The binder covers a mixed surface on a cyclophilin-like domain-containing protein from Streptococcus constellatus: several strands, their adjoining loops, and a helix that runs into a further loop. The binder is an antibody Fv, with a heavy chain (HC) and a light chain (LC).

Target sequence: MQLTINGQIITVDWADNPTVTALYNQVKNQPIEIKVRDYASMEKVGKLPETLPSSNEQISTDAGDITLYNGRDLAFYYNPNNYSLTPIGKIQGMSKDEIRRLLTSQKEMTVRFSSTD

Starting design: VH: DVQLQESGPSLVKPSQTLSLTCSVTGDSVTSNLWSWIRKFPGNRLEYMGYVLFRGGIYYNPSLKSRISITRDTSKNQYYLDLNSVTTEDTATYYCANSNNFYWGQGTLVTVSA VL: DIVLTQSPATLSVTPGNSVSLSCRASQSVQYLLHWYQQKSHESPRLLIKYADELESGIPSRFRGRGRGTRFRLSINSVETEDFGMYFCQQGYDWPFTFGGGTKLEIK

Predicted complex (target, then binder):
């Protein structure tokens, strides 16, 4: 499964849970593209087109964490958080500062999940 | 309409704990980002800490071992505790909704023997 | 910590004239820069969020611009109600910080 943010390919260490499996199965059939916007100077947030099953854990997030709240609110963190969330993945190959610069480069960004097959 | 109201003592002795309450109406303390900010004499503002609607709590490193922010969802309130205060902690203390950037009225807390 | 430097410290203006207030960041904050007004004995009020987005209920004579390290708040045709303190705040990197303020006063 491939992630792009404003067309840039992002390497992700995907979480191993039923939620990510459900996401992969949807993306296998049709790419998912959503708009995300800043929330509280902590994260970019957008809604998935359809609700996924929740696999909530108490987690401490930081820049690079990707999470799901209530099965539909997708979040890309650029500052720390700690809450009961479903982990989706963690951005790899970028420093915290690079991730923050990426995720604050535009007020509205386009996030796209697609199949690598 | 969101309204925030600070309450607590206006005078605290050095070495004691400063404890303040923010009462929130028109929104839930679990639905937004809630902050404590203080204004010192001379108009310097300091962002003390916040709690995210999802539950994350973050403190300014300058205050780290002295500050505690908690919330009570049943009362729709959140709280500031600042331990071991000195006269340098004399300030007007504000609670704030940081997502919509609204502020309470503020409460002056004087630290004096 | 990101330092925000506001200038001038005090700006005297006759009502009806236009002014511009400056905020400089010690490092880039992208567009995550907000402007507040505080009148005497009142709470701070948000004017502009995310560099250039006018908050609901704020008069259109207020305008924000800038990105990176340099930001300005403009007030076209200052009204008597506009006198008071103006603060910038960055929301880019924790801990969030404020500028030292600009006092807008009647000339």
């Amino acid at each position: 499964m491939q992630l792009t943010i404003n067309g840039q390919i992002i390497t992700v260490d995907w979480a191993d849970n039923p939620t990510v499996t459900a996401l992969y199965n949807q993306v296998k059939n049709q790419p998912i593209e959503i708009k995300v916007r800043d929330y509280a100077s902590m994260e970019k947030v957008g809604k998935l087109p359809e609700t996924l099953p929740s696999s909530n854990e108490q987690i401490s997030t930081d820049a690079g964490d990707i999470t799901l709240y209530n099965g539909r609110d997708l979040a890309f963190y650029y500052n720390p958080n700690n809450y009961s969330l479903t982990p989706i993945g963690k951005i790899q190959g970028m420093s915290k500062d690079e991730i923050r610069r990426l995720l604050t480069s535009q007020k509205e960004m386009t996030v796209r999940f697609s199949s690598t097959d | 309409d969101v309204q925030l109201q600070e309450s607590g003592p206006s005078l605290v002795k050095p070495s004691q704990t400063l404890s303040l309450t923010c009462s929130v109406t028109g929104d839930s303390v679990t639905s937004n980002l809630w902050s404590w900010i203080r204004k010192f004499p001379g108009n310097r503002l300091e962002y003390m800490g916040y709690v995210l609607f999802r539950g994350g709590i973050y403190y300014n490193p300058s205050l780290k071992s002295r500050i505690s922010i908690t919330r009570d969802t049943s009362k729709n309130q959140y709280y500031l505790d600042l331990n071991s205060v000195t006269t340098e902690d004399t300030a007007t203390y504000y609670c704030a909704n940081s997502n919509n950037f609204y502020w309470g009225q503020g409460t002056l807390v004087t630290v004096s023997a | 910590d990101i330092v925000l430097t506001q200038s001038p410290a005090t700006l005297s203006v006759t009502p009806g004239n236009s002014v511009s207030l400056s905020c400089r960041a010690s490092q880039s904050v992208q567009y995550l820069l907000h402007w507040y007004q505080q009148k005497s004995h009142e709470s701070p009020r948000l004017l502009i969020k995310y560099a250039d987005e006018l908050e609901s209920g704020i008069p259109s004579r207020f305008r924000g611009r800038g990105r990176g390290t340099r930001f300005r708040l403009s007030i076209n045709s200052v009204e008597t109600e506009d006198f008071g303190m103006y603060f910038c705040q960055q929301g880019y990197d924790w801990p969030f910080t404020f500028g030292g303020g600009t006092k807008l006063e009647i000339k």

Numbering is sequential along each chain, and residues without an HC or LC label belong to the target. All structures and effects here are computed, with a prediction rather than an experiment deciding each outcome. Each variant is built on and compared with the current lead, initially the starting design.

We begin with HC N32S + LC D52P. HC N32, in CDR-H1, grazes Y39, while LC D52, in CDR-L2, forms a salt bridge with K107. The variant is expected to be a much weaker binder. It has no reliable pose to inspect, but proline cannot pair with lysine and may distort the loop.

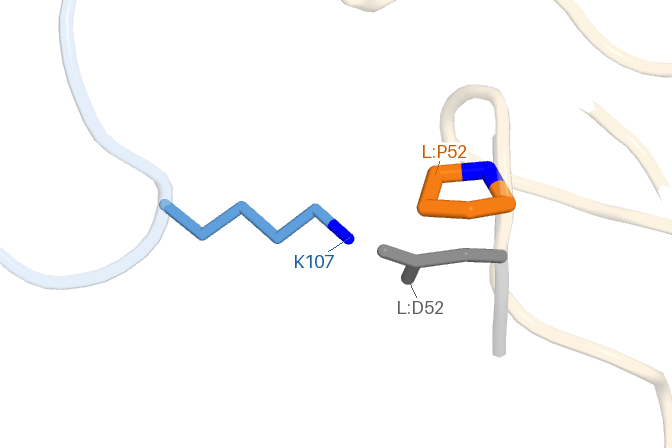
LC D52P beside target K107, with the old side chain in gray, the new one in orange and target residues in blue. Each close-up shows one of several predicted models, with close polar atoms joined by dashes; the text follows the consensus of the predictions, so the two can differ.

In HC N99Y + LC Y92F, the original CDR-H3 asparagine brushes A40, and the CDR-L3 tyrosine rests on R100 and T104. Predicted affinity is essentially unchanged, so the lead stays. HC Y99 lies against Y39, and LC F92 keeps the old packing, suggesting that its hydroxyl is dispensable.

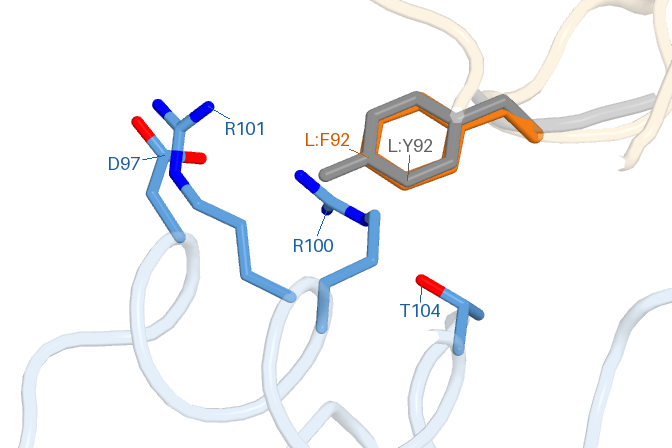
LC Y92F with target R100, R101 and T104.

HC N99D + LC Q30D changes the same HC asparagine and a CDR-L1 glutamine that hydrogen-bonds to the R101 backbone and contacts T104. This is predicted to destabilize the complex severely. No dependable pose emerges. Aspartate is shorter than glutamine and lacks its hydrogen-bond donor, though either new charge could be responsible.

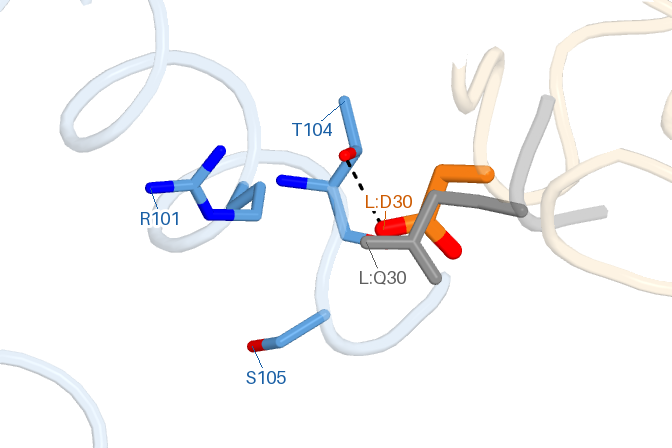
LC Q30D with target R101, T104 and S105.

HC Y50E + HC Y58F alters CDR-H2, where HC Y50 lies on M42 and HC Y58 both packs and hydrogen-bonds along the backbone of P80 to N82. The pair is expected to reduce affinity. The pose is uncertain, but glutamate is a poor partner for methionine, and phenylalanine lacks the hydroxyl for those bonds.

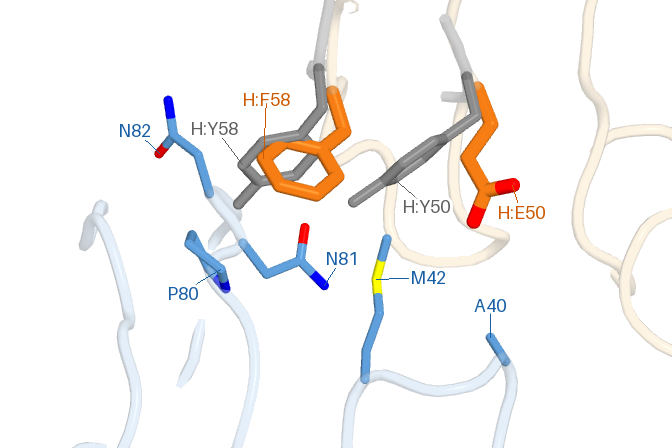
HC Y58F + HC Y50E with target M42, P80, N81 and N82.

Next comes HC L52G + LC D93V. The CDR-H2 leucine only skims A40, M42, P80 and N81, while the CDR-L3 aspartate forms a salt bridge with R100. The variant is expected to be a stronger binder and becomes the current lead. LC V93 packs against R100, HC Y50 gains a hydrogen bond to the P80 backbone, and HC N99 gains one to Y39. Removing the leucine may let CDR-H2 settle closer, although the two contributions cannot be separated.

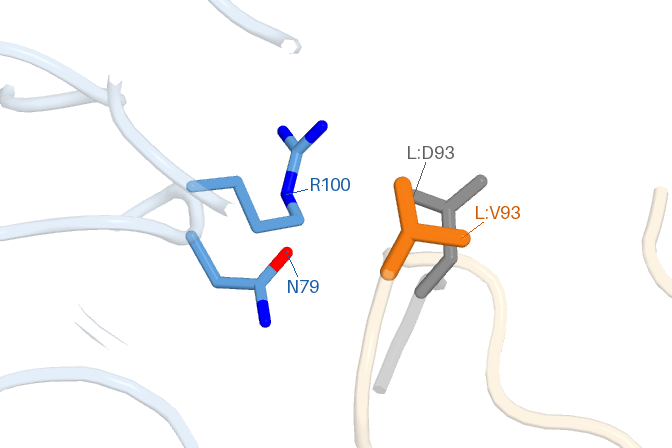
LC D93V with target N79 and R100.

HC S31A + LC Y50M replaces a serine with no lasting target contact and a CDR-L2 tyrosine that packs on D38, bonds to the S41 backbone and uses its own backbone to bind K107. The change is expected neither to help nor to hurt, and is not kept. Methionine preserves the D38 and K107 contacts. A new bond from the LC G91 backbone to S41 may offset losses at S41 and Y39.

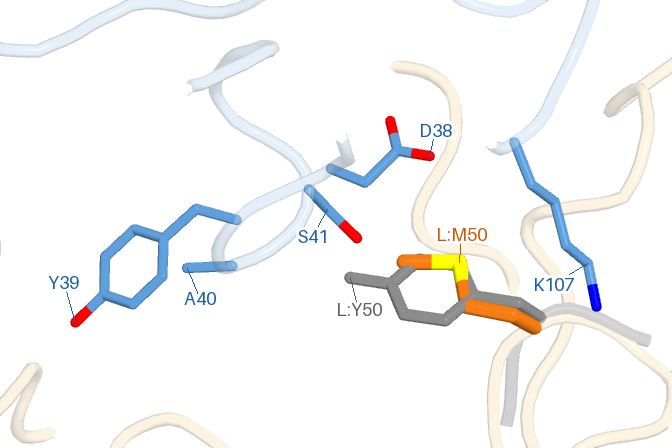
LC Y50M with target D38, S41 and K107.

Now consider HC F53Y + HC R54G in CDR-H2. In the current lead, the phenylalanine touches Y39 and the arginine lies across Y69, Y83 and L85. A large gain in affinity is predicted, and this variant takes over as lead. HC Y53 packs against Y39, N81 and Y83, while the backbone from HC Y53 through HC G56 hydrogen-bonds to N82. Glycine probably helps the turn fit closely around this asparagine, though the tyrosine may share the credit.

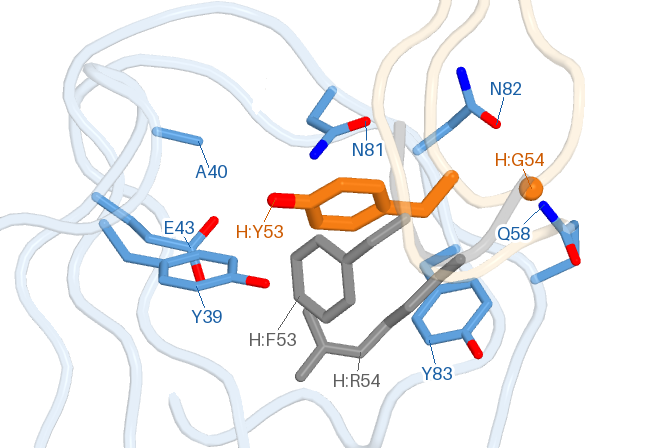
HC F53Y + HC R54G with target Y39, N81, N82 and Y83.

HC N99R + LC Y92N exchanges an asparagine now bonded to Y39 and a tyrosine resting on R100 and T104. It is expected to hurt badly. HC R99 still bonds to Y39, but LC N92 keeps only a backbone bond to N79, and LC E53 loses a salt bridge with R37. Since phenylalanine was tolerated at LC 92, losing the ring is a plausible cause.

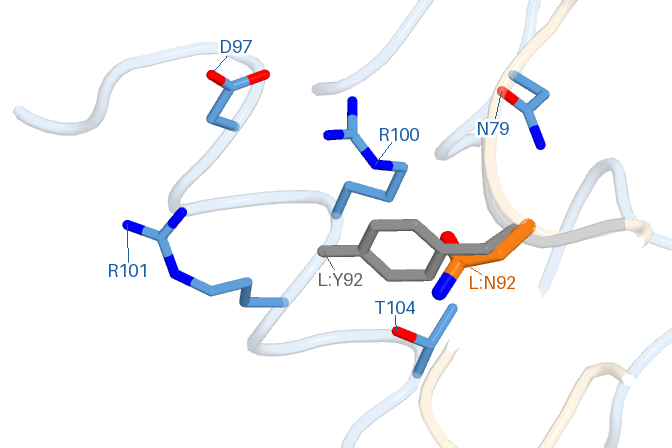
LC Y92N with target N79, R100 and T104.

HC Y53E + HC G54S replaces the ring against Y39, N81 and Y83 and the glycine bonded to N82. Predicted stability stays about level, leaving the lead in place. HC E53 hydrogen-bonds to Y39 and N81, HC S54 reaches the S84 backbone, and both retain backbone pairing with N82. Polar contacts apparently can stand in for some of the ring's packing.

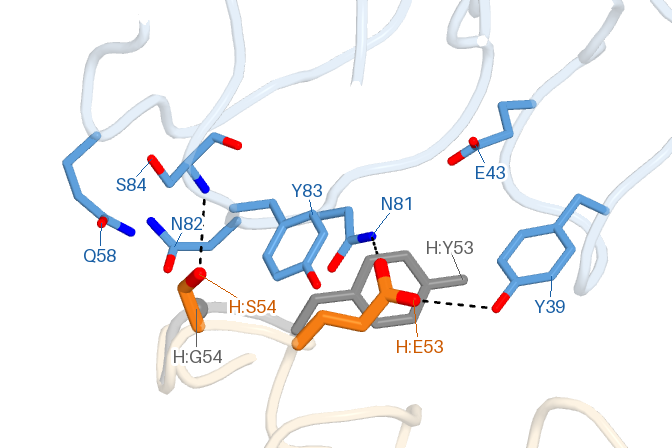
HC Y53E + HC G54S with target Y39, N81, N82 and S84.

HC G52D + LC G91K changes two glycines, the first lightly touching N81 and N82, the second S41 and N79. The result is expected to be a far weaker binder. Without a trustworthy pose, we can only infer that charged side chains fit poorly in one or both spaces.

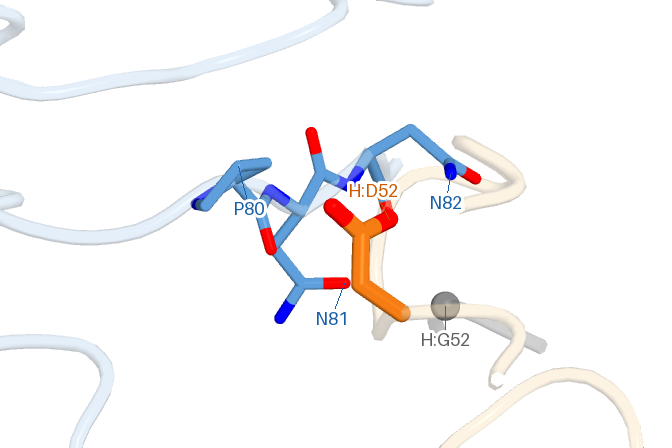
HC G52D, laid onto the earlier design's pose, with target P80, N81 and N82.

In LC Y31R + LC Y92F, the first tyrosine, in CDR-L1, hydrogen-bonds to D38, K44 and the Q106 backbone and packs against T104 and K107. The second rests on R100 and T104. Affinity is expected to fall sharply. LC F92 keeps its packing, whereas LC R31 touches only Q106. With LC Y92F tolerated earlier, suspicion falls on arginine, which abandons the tyrosine's network and brings positive charge near lysines.

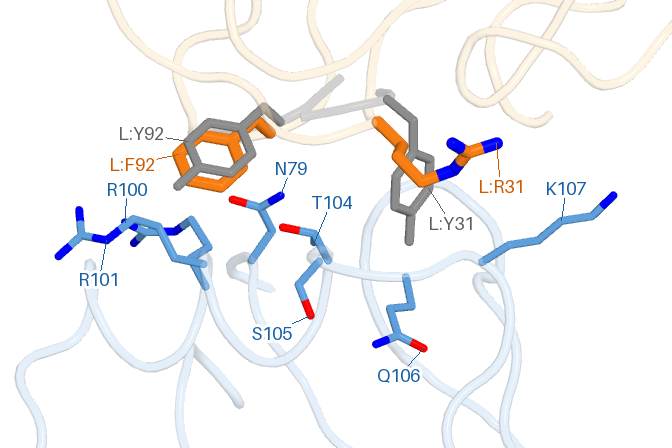
LC Y31R + LC Y92F with target R100, T104, Q106 and K107.

HC G52H + LC V93Q replaces the glycine beside N81 and N82 and the valine on R100. The prediction is a less stable complex. LC Q93 still packs on R100, and HC H52 bonds to E43 and contacts N81 and Y83. However, HC Y53 loses its hold on those last two residues, so histidine seems to displace its neighbor.

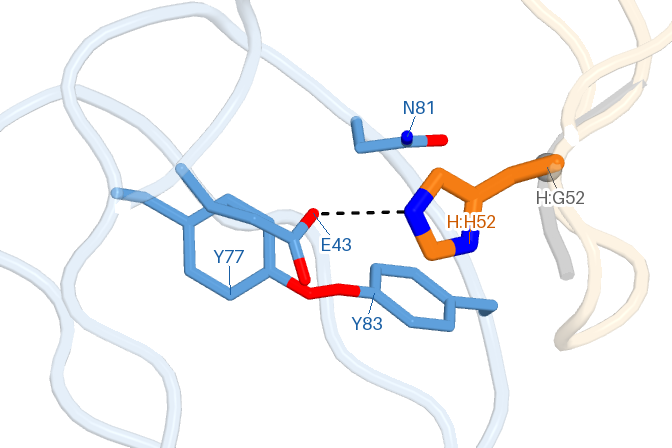
HC G52H, with the old binder laid onto the new pose, near target E43, N81 and Y83.

LC Y50Q + LC E53R changes the tyrosine on D38 and S41 and a CDR-L2 glutamate that pairs with R37 and K107. This is predicted to destabilize the complex greatly. LC Q50 retains just its backbone bond to K107, and LC R53 hardly reaches that lysine. Charge reversal beside basic residues is a likely cost, as is losing the D38 packing that methionine preserved.

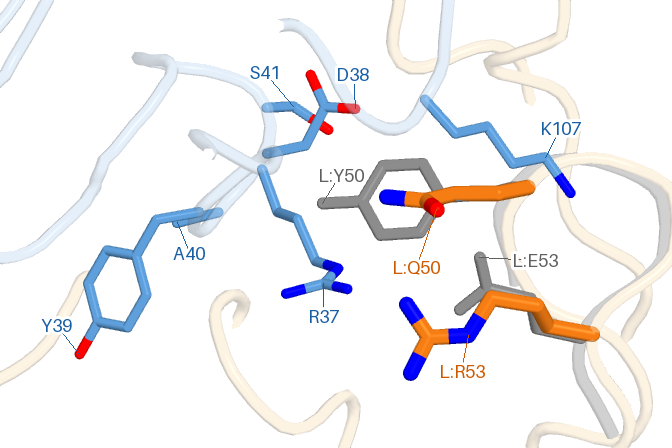
LC Y50Q + LC E53R with target R37, D38, S41 and K107.

HC Y53M + LC W94Q removes the ring against Y39, N81 and Y83 and a CDR-L3 tryptophan whose backbone bonds to N79. Much weaker binding is expected. HC M53 holds only Y83, LC Q94 makes glancing contacts, and the HC G54 and HC G55 backbones lose bonds to N82. Methionine offers neither tyrosine's ring nor glutamate's hydrogen bonds, which may loosen the turn; the tryptophan may matter too.

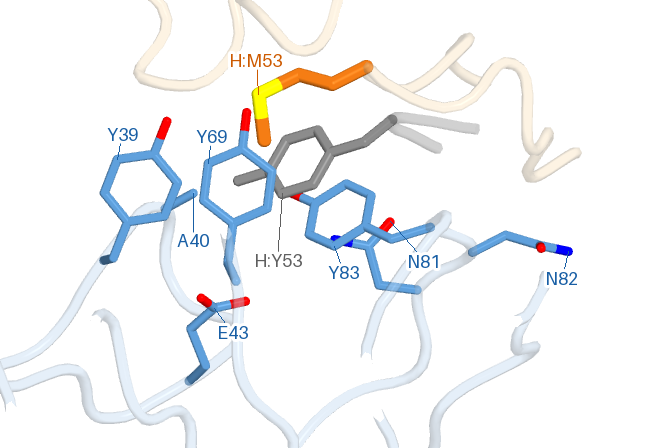
HC Y53M with target Y39, N81, N82 and Y83.

HC G52N + HC N99L alters the glycine near N81 and N82 and the asparagine bonded to Y39. A steep drop in affinity is predicted. HC N52 bonds to N81 and N82, but HC Y53 loses N81 and HC G54 loses a bond to N82. HC L99 packs on Y39 without hydrogen bonding. As with histidine, a side chain at HC 52 appears to gain contacts at its neighbors' expense.

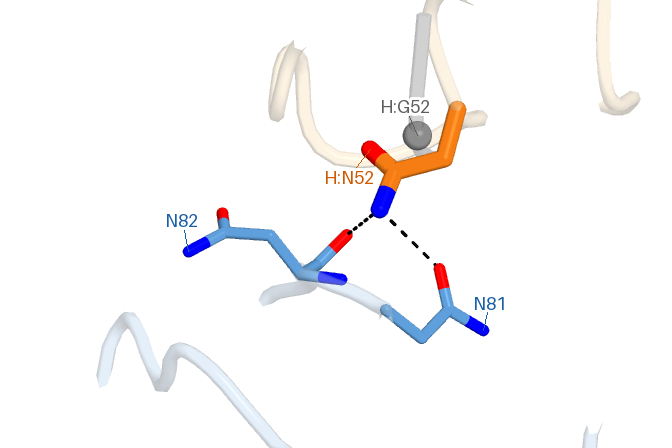
HC G52N with target N81 and N82.

HC G54L + HC Y58W enlarges the glycine paired with N82 and the tyrosine bonded to N81 and N82. It is expected to hurt. HC L54 packs against Q58, N82 and Y83, and HC W58 still covers P80 to N82, but the tyrosine's hydrogen bonds vanish, along with backbone bonds from HC Y53 and HC G55. Extra bulk seems a poor trade for this polar network.

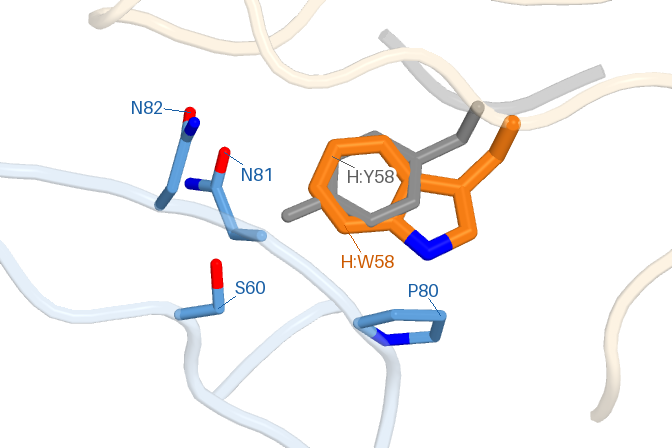
HC Y58W with target P80, N81 and N82.

HC T30S + LC G91T changes a CDR-H1 threonine that grazes Y83 and the CDR-L3 glycine near S41 and N79. The pair is expected to enhance affinity and becomes the current lead. LC T91 hydrogen-bonds to S41 and, through its backbone, to N79, while LC H34 and LC W94 give up their respective bonds to these residues. HC Y53 gains a bond to E43. Since HC S30 has no steady contact, the small polar threonine is the likelier contributor, in a space where lysine may have been too large.

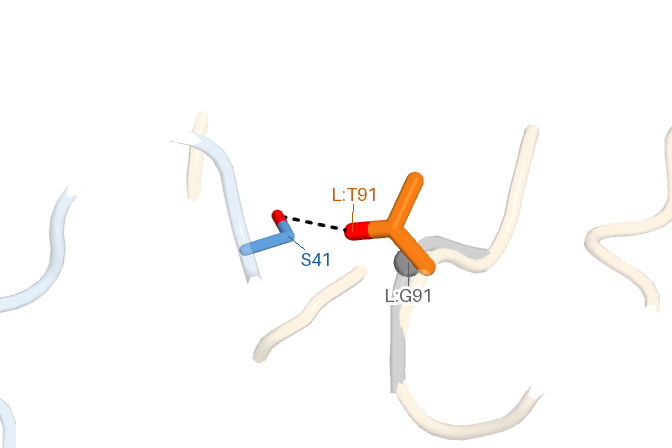
LC G91T with target S41.

This is the best design overall, carrying HC T30S + HC L52G + HC F53Y + HC R54G + LC G91T + LC D93V. Its interface is confidently modelled, and it is expected to be a much stronger binder than the starting design.

Final design: VH: DVQLQESGPSLVKPSQTLSLTCSVTGDSVSSNLWSWIRKFPGNRLEYMGYVGYGGGIYYNPSLKSRISITRDTSKNQYYLDLNSVTTEDTATYYCANSNNFYWGQGTLVTVSA VL: DIVLTQSPATLSVTPGNSVSLSCRASQSVQYLLHWYQQKSHESPRLLIKYADELESGIPSRFRGRGRGTRFRLSINSVETEDFGMYFCQQTYVWPFTFGGGTKLEIK

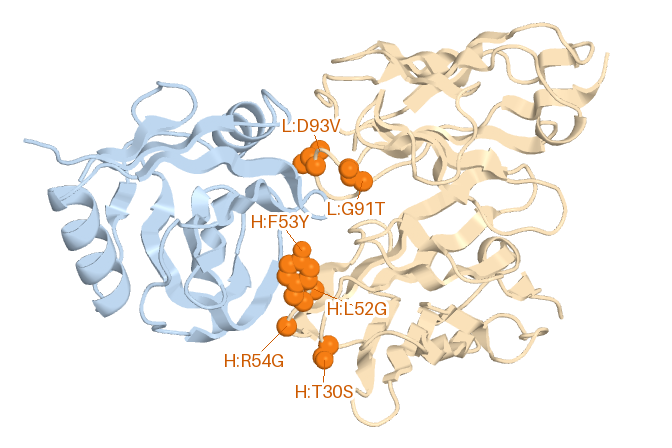
The whole final complex, with the target in pale blue, the binder in pale orange and side chains that differ from the start as orange spheres.

What does this target want? Along P80 to Y83, the predictions favor a close-fitting CDR-H2 that offers backbone hydrogen bonds to N82. That means glycine at HC 52, glycine or serine at HC 54, and tyrosines at HC 50 and HC 58. HC 53 suits tyrosine, with glutamate tolerated alongside HC S54, and asparagine at HC 99 supplies a bond to Y39.

On the light chain, the predictions favor LC Q30 beside R101, LC Y31 between D38, K44 and Q106, tyrosine or methionine at LC 50, and acidic residues at LC 52 and LC 53 facing K107. S41 suits a small hydroxyl-bearing residue at LC 91. R100 suits an aromatic ring at LC 92 and accepts valine at LC 93 without needing a salt bridge.

The predictions argue against bulk at HC 52 or HC 54, charge at HC 99, lysine at LC 91 and positive charge facing K107. Because every variant pairs two mutations, these preferences for individual positions remain inferences.